The target was a stress responsive protein from Actinomycetota, and the sequence used may represent just one domain of it. The site was a mostly helical patch of its surface, together with a short loop between helices and part of a neighbouring strand. Every structure and every judgement about binding here came from computational prediction, not from measurement.

Target sequence: MIKHIVAWNFADEAEGADKATNVALAAKALRELPDKVPGILEFEVITPQDGLDTSFDLALYSVFTDADALSGYAVHPAHLPVVALIKARVTGRSVIDYDPAESA

Starting minibinder, 77 residues: SPRLRMLRLGRKYRVSEEKARRIVNALEASGMSEARRSRVVDLYAQAAEEEGDLEKIQELFSMLLDAAEDLAAGRAQ

Modelled complex:
């Protein structure tokens, strides 16, 4: 079991749209992936909530069967257009992957 | 073999031999299982058939190369 946690900050404007529009587009595209990519156990797309602190504009909490499933997701043809969409609209990306069985 | 199948698939859509070889080398270097690499070939063969547009298929292979090399380097998106 591998957990894949990603967070992004978005440009104020990109691809002819403002930040809020671009975050919504990315979130929608991400939410469509579990129907297309096997080996995903959990896939939570997170947008900031009013009244709660955030350092990021968008986050993903995801869980994969194993490292091989995560690798398959990384190169899956359904995922690549979503990567391109997000890359065109963001100023930064942060990621942490871990195996909960290896956590001390 | 997934290596030979990927090289053949690249030739079918006029992806350079250098690019196809880099894709396979990156997938192998990433530690991806042979079974998973075979499934990647199947998925990209299907995606190419469904797309039909040669330039868009070649773009898909360029995107695959970038993703595979990131994965091999521990920079997976």
């Amino acid at each position: 079991m591998i957990k894949h946690i990603v967070a992004w900050n978005f440009a104020d404007e990109a691809e002819g749209a403002d930040k809020a529009t671009n975050v919504a587009l990315a979130a929608k595209a991400l939410r469509e992936l579990p129907d297309k990519v096997p080996g995903i156990l959990e896939f939570e797309v997170i947008t900031p909530q009013d009244g709660l602190d955030t350092s990021f504009d968008l986050a993903l909490y995801s869980v994969f069967t194993d490292a091989d499933a995560l690798s398959g997701y990384a190169v899956h043809p359904a995922h690549l257009p979503v990567v391109a969409l997000i890359k065109a609209r963001v100023t930064g990306r942060s990621v942490i992957d871990y195996d909960p069985a290896e956590s001390a | 073999s997934p290596r030979l199948r990927m090289l053949r698939l690249g030739r079918k859509y006029r992806v350079s031999e250098e690019k196809a070889r880099r894709i396979v080398n990156a997938l192998e270097a990433s530690g991806m299982s042979e079974a998973r690499r075979s499934r990647v070939v199947d998925l990209y063969a299907q995606a190419a058939e469904e797309e039909g547009d040669l330039e868009k298929i070649q773009e898909l292979f360029s995107m695959l190369l970038d993703a595979a090399e990131d994965l091999a380097a521990g920079r997976a998106q």

In the starting model, the binder's Leu27, Val40, Leu64 and Ala67 gathered around target Val75. From binder helix 3, Tyr44 hydrogen bonded to the backbone of that valine and joined Leu43 and Ala47 against target Pro77. To one side, the binder's Ser33 and Arg36 made polar contacts with target Asp68, while its tail, Ala76 and Gln77, reached target Arg93. Each round made an edit to the current lead, the best design up to that point.

The first round, L43I, made no real difference to the score. Isoleucine in helix 3 rested against target His76 and Pro77 just as leucine had, so the position seemed indifferent to where a hydrocarbon side chain branched.

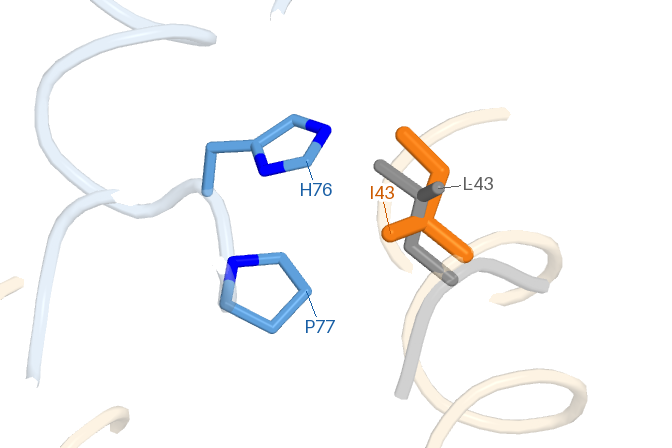
L43I beside target His76 and Pro77, with the old side chain in gray, the new one in orange and target residues in blue. The close-ups each come from a single predicted structure, whose polar contacts are dashed; some don't hold up in repeat predictions, and the text doesn't count them.

L43H was predicted to strengthen binding and became the current lead. Histidine kept leucine's partners, target His76 and Pro77. Nearby, binder Tyr44 settled against target Val75 and His76, and binder Leu60 reached Pro77. The flat, polar ring may have let the surrounding side chains fit the target loop more closely.

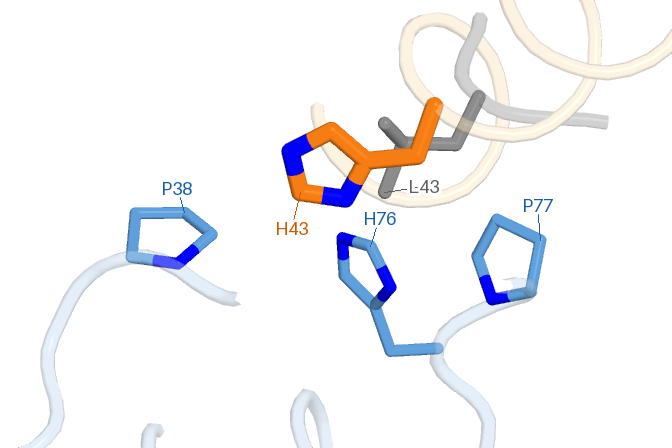
L43H with target Pro38, His76 and Pro77.

In the tail, A76P scored about level with the current lead and was not kept. Alanine had only grazed target Ala74 and Arg93, whereas proline made a backbone hydrogen bond to Arg93. A bond so near the end of the chain, probably open to water, may have been worth little.

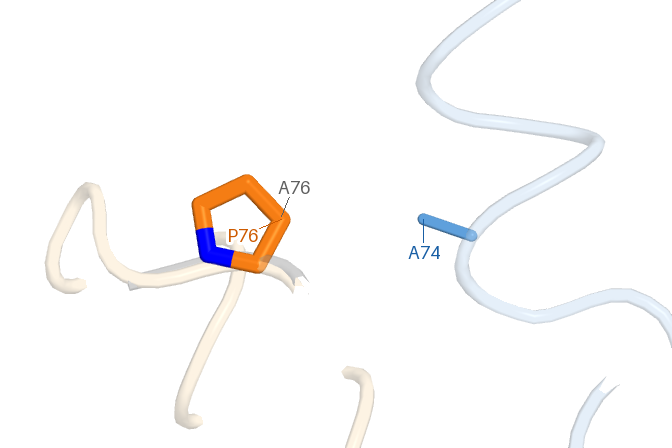
A76P next to target Ala74.

H43S left predicted binding essentially unchanged, and histidine stayed. The shorter serine still lay against target Pro77 but no longer reached His76, which suggested that this contact was dispensable.

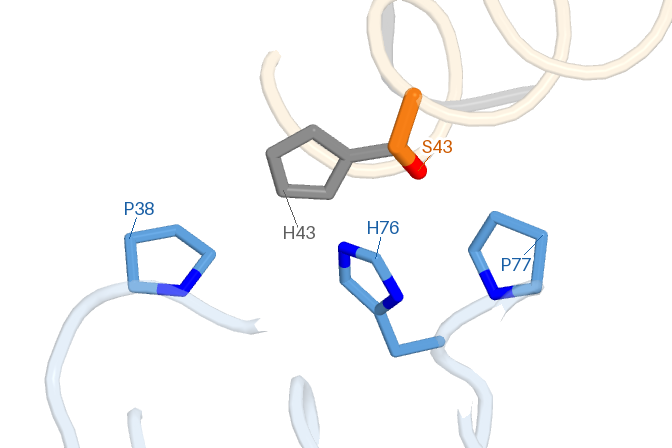
H43S with target Pro38, His76 and Pro77.

A76L also came out even and was set aside. Where alanine had hardly met the target, leucine lay against its Leu70 and Ala74 and made a backbone hydrogen bond to its Arg93. Binder Gln77, however, stopped packing against Arg93, so the gain and loss may have cancelled.

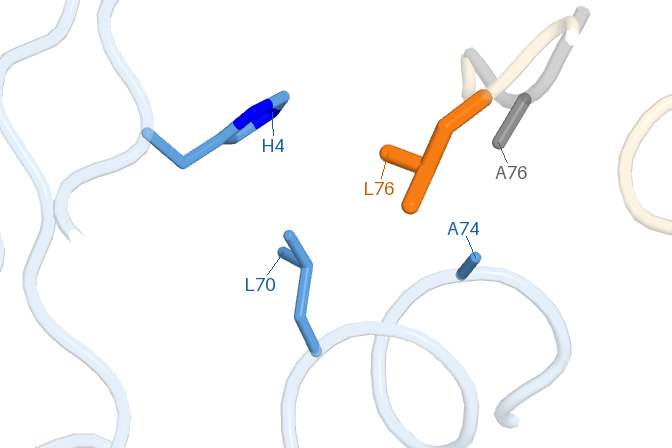
A76L among target His4, Leu70 and Ala74.

Y44K scored far below the current lead. Tyrosine had hydrogen bonded to the backbone of target Val75 and covered Val75, His76 and Pro77. With lysine, the binder could not be placed reliably, so there were no new contacts to interpret. A flexible, charged side chain was probably hard to accommodate against this largely nonpolar surface.

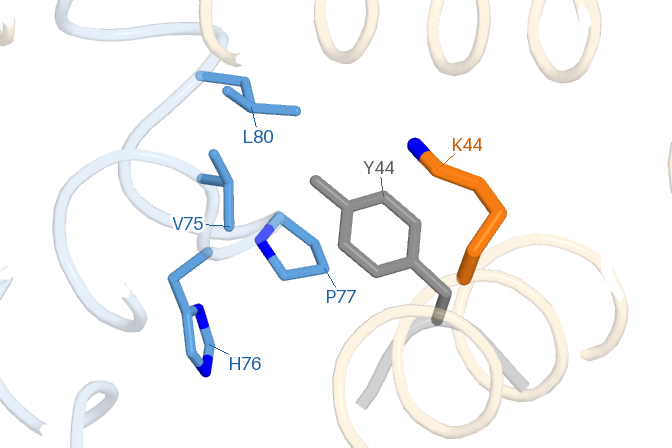
Y44K with target Val75, His76, Pro77 and Leu80.

On helix 4, L60I was predicted to weaken binding. Leucine had touched target Pro77, but isoleucine found no consistent partner, and binder Leu64 lost its contact with target Val75. Moving the branch closer to the backbone may have cost reach and disturbed the seating of the helix.

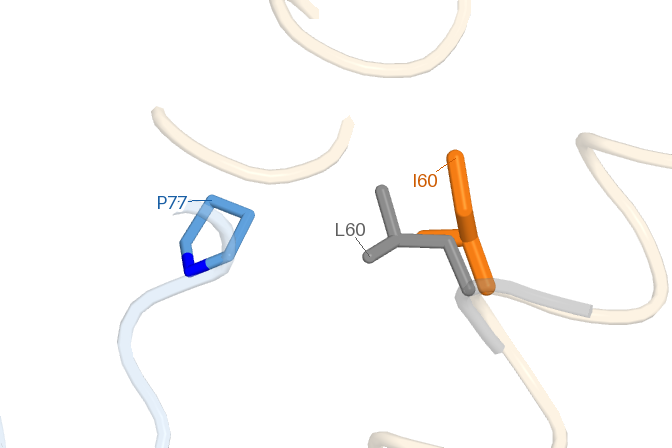
L60I near target Pro77.

A67Y fell far below the current lead. Alanine on helix 4 had been sitting against target Leu80, and tyrosine spread over Ala74 and Val75 as well. Binder Arg39 gained a salt bridge to target Asp68, and binder Leu64 reached Leu80. Yet the binder's Leu27 and Met32 came away from target Val75 and Ser71, and its Ser33 lost the backbone hydrogen bond to Asp68. The large ring seemed to make its contacts by pushing established ones apart.

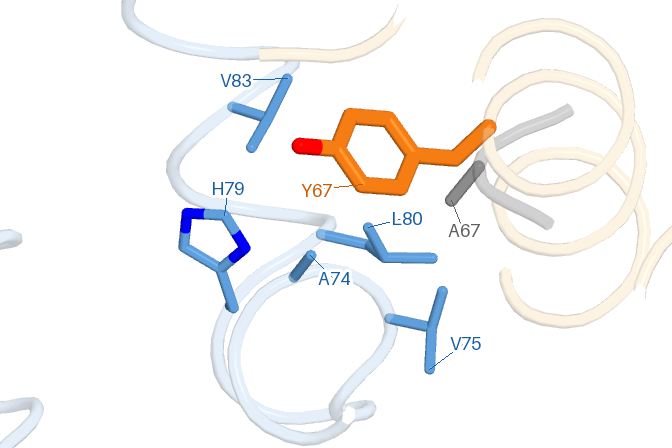
A67Y amid target Ala74, Val75, His79, Leu80 and Val83.

One residue along, A68Q was predicted to weaken binding greatly. Both alanine and glutamine only brushed target Val75. Elsewhere, binder Tyr44 gained contact with target Leu80, but binder Leu27 left Val75, binder Ala67 left Leu80, and binder Gln77 lost its backbone hydrogen bond to target Arg93. The effect looked indirect, as though the longer side chain had shifted the binder's own packing.

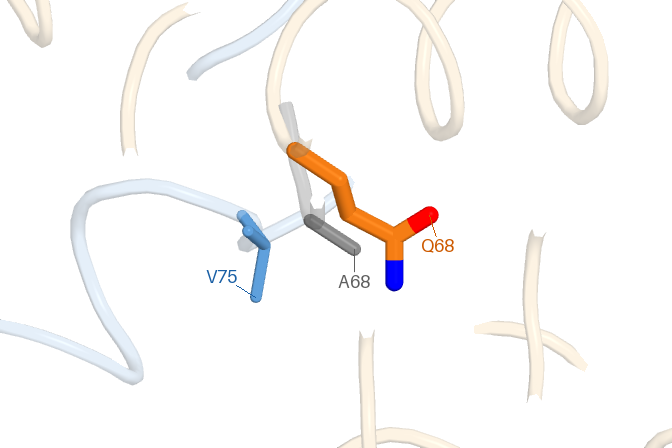
A68Q beside target Val75.

Y44N scored on a par with the current lead and was not carried forward. Asparagine preserved the hydrogen bond to the target Val75 backbone and the contact with Pro77, though not tyrosine's wider packing. Along helix 4, the binder's Leu60 and Leu64 met target Leu80 in place of its Ala67, and its Met63 met target Ala84, while its Ser33 and Gln77 lost backbone hydrogen bonds. A large ring was apparently optional at position 44.

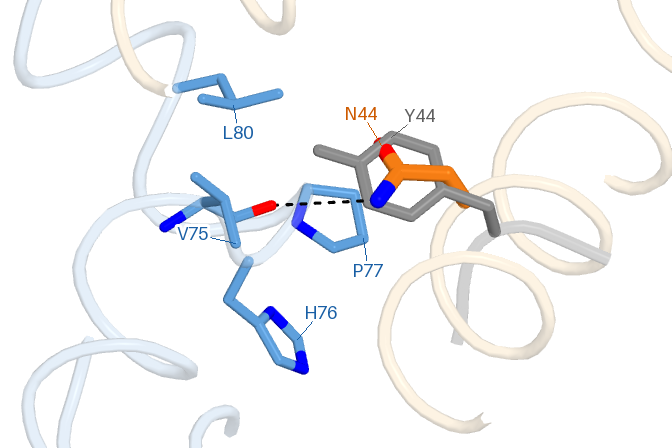
Y44N with target Val75, His76, Pro77 and Leu80.

H43N was likewise neutral, leaving histidine in place. Like serine, asparagine held on to target Pro77 and gave up His76, another sign that position 43 tolerated small polar residues.

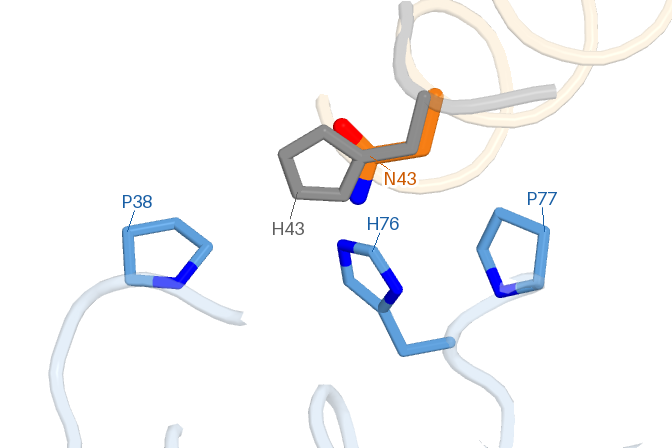
H43N alongside target Pro38, His76 and Pro77.

With L71M, predicted binding weakened sharply. Methionine on helix 4 retained leucine's contact with target Ser71 and added one with Val75, so the contacts did not explain the drop. Its greater flexibility was one possible cost.

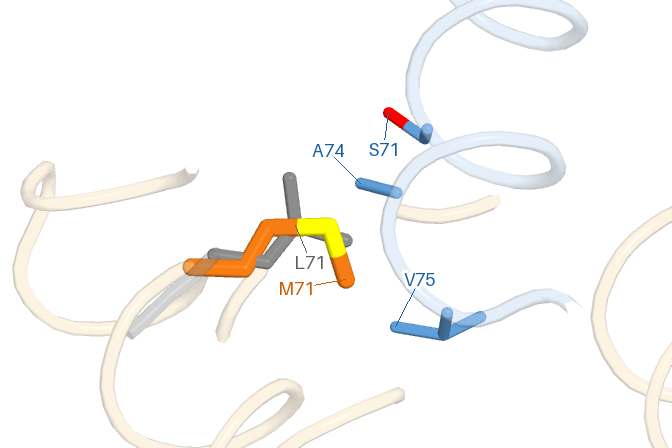
L71M with target Ser71, Ala74 and Val75.

L64K also scored far below the current lead. Leucine had belonged to the hydrophobic cluster around target Val75, and the lysine variant gave no trustworthy arrangement of the complex. The likely problem was the cost of burying a charge beside a valine.

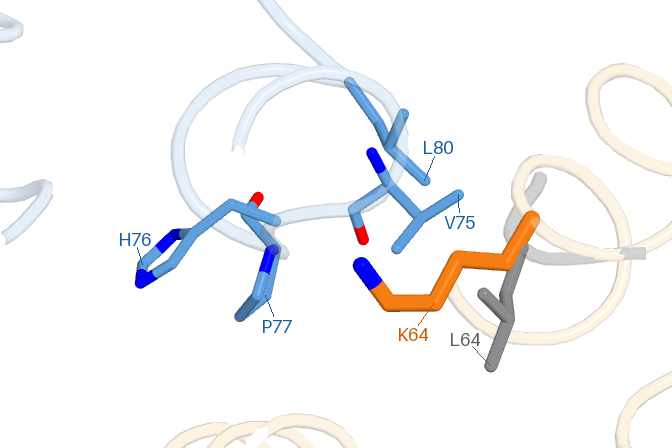
L64K, laid onto the earlier design's pose, with target Val75, His76, Pro77 and Leu80.

L60V brought a large predicted loss of binding. Valine gave up leucine's contact with target Pro77 and merely skimmed target Leu80, which now met binder Tyr44 instead of binder Ala67. Together with isoleucine, this suggested that position 60 needed leucine's reach, or that β-branched residues sat poorly in this helix.

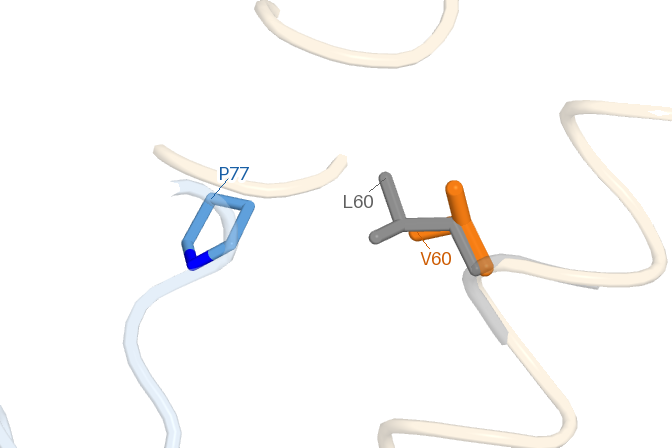
L60V near target Pro77.

A47I scored below the current lead. Isoleucine touched target Pro77 as alanine had, but binder Leu60 lost that proline, and binder Tyr44 traded its packing against target Val75 and His76 for Leu80. A new salt bridge from binder Arg39 to target Asp68 and a contact from binder Leu71 to target Ala74 did not compensate. The extra bulk probably crowded the groups around the proline.

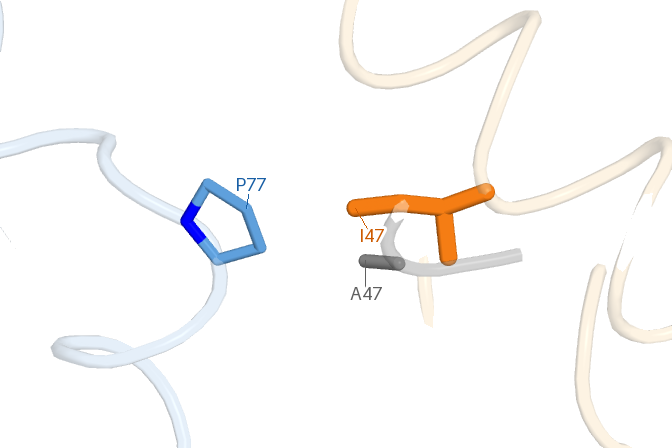
A47I against target Pro77.

Y44H was predicted to strengthen binding, and it joined L43H in the current lead. Histidine kept the hydrogen bond to the target Val75 backbone and the contact with Pro77, while shedding tyrosine's packing against Val75 and His76. The binder's Leu60 and Leu64 took over from its Ala67 on target Leu80. Asparagine had produced much the same rearrangement without a gain, so this was not the whole explanation. Perhaps a compact ring combined hydrogen bonding with a better fit against the proline.

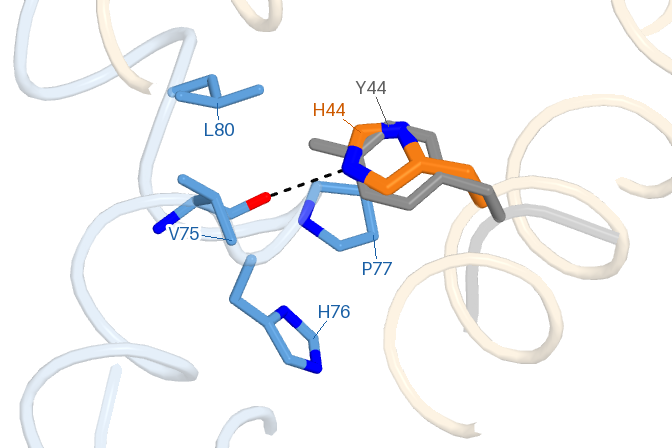
Y44H with target Val75, His76, Pro77 and Leu80.

R36A scored above the current lead and was carried forward. Arginine on helix 3 had formed a salt bridge with target Asp68, hydrogen bonded to its backbone, and lain across Asp68, Ala69 and Gly72. Alanine simply rested on Asp68, and binder Leu64 lost its contact with target Leu80. These losses could not account for an improvement. Conceivably, ordering and desolvating the arginine had cost more than its bonds returned, or alanine steadied the helix.

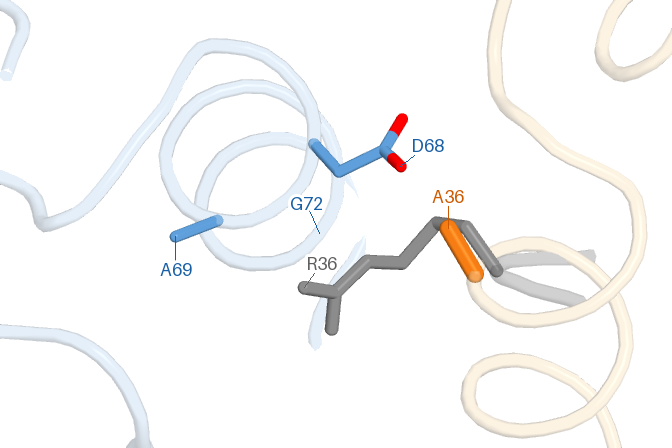
R36A beside target Asp68, Ala69 and Gly72.

H44Q was predicted to weaken binding, so histidine remained. Glutamine lost the hydrogen bond to the target Val75 backbone and scarcely reached Pro77. Binder Leu60 also left target Leu80, although binder Ala67 gained contact with Val75. Since asparagine had made the bond with the same amide group, side-chain length and geometry seemed to matter more than polarity alone.

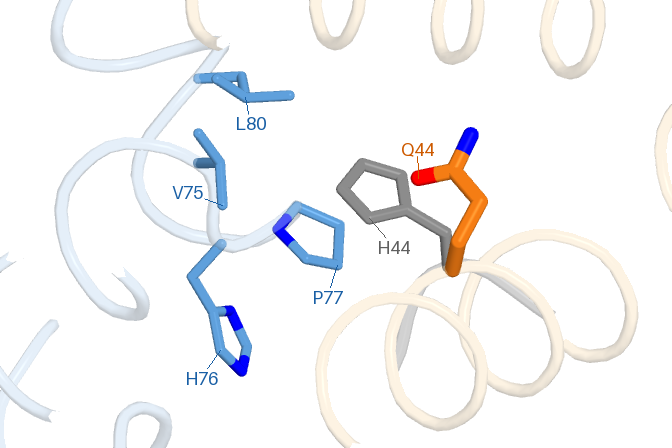
H44Q with target Val75, His76, Pro77 and Leu80.

A47G scored much the same as the current lead and was not adopted. Without the methyl group that had touched target Pro77, glycine had no lasting contact, while binder Leu60 picked up target Pro81. Position 47 appeared to accept a loss of bulk more readily than a gain.

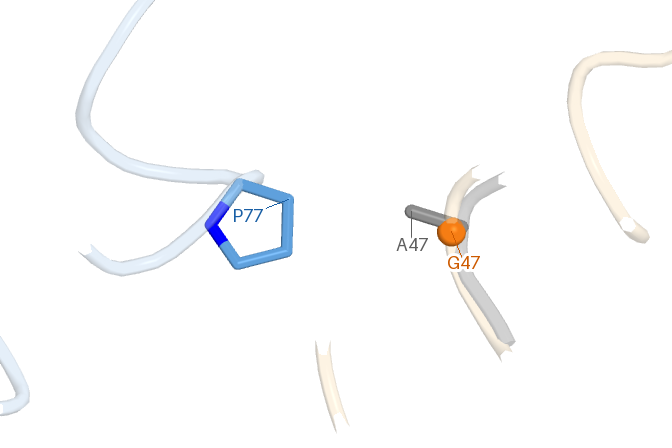
A47G near target Pro77.

The best design overall was R36A/L43H/Y44H, which scored far above the starting design and had a confidently predicted interface.

Final sequence: SPRLRMLRLGRKYRVSEEKARRIVNALEASGMSEAARSRVVDHHAQAAEEEGDLEKIQELFSMLLDAAEDLAAGRAQ

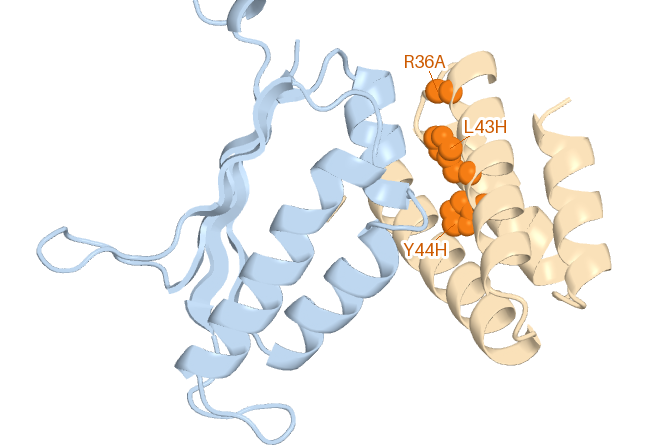
The whole final complex, with the target in pale blue, the binder in pale orange and the side chains changed by R36A/L43H/Y44H as orange spheres.

Taken together, the predictions favored a binder that fitted closely around target Val75, Pro77 and Leu80. The binder's Leu27, Val40 and Leu64 enclosed the valine, its Leu60 spanned the proline and the leucine, and its Met63 added to the cover on Leu80. At binder position 44, they favored an uncharged side chain able to hydrogen bond to the Val75 backbone while touching Pro77, with histidine the best of those tried. Histidine also beat leucine at 43, where serine and asparagine did about as well as histidine. Beside target Asp68, alanine was preferred to arginine at binder position 36, with binder Ser33 still supplying hydrogen bonds. The tail stayed on target Arg93, but extra contacts from binder position 76 brought no advantage.

The predictions went against lysine at binder positions 44 and 64, glutamine at 44, β-branched residues at 60, methionine at 71, and the larger replacements tried for the alanines at 47, 67 and 68. They favored keeping those alanine positions small and retaining leucine at 60, 64 and 71, even where a substitute touched more of the target.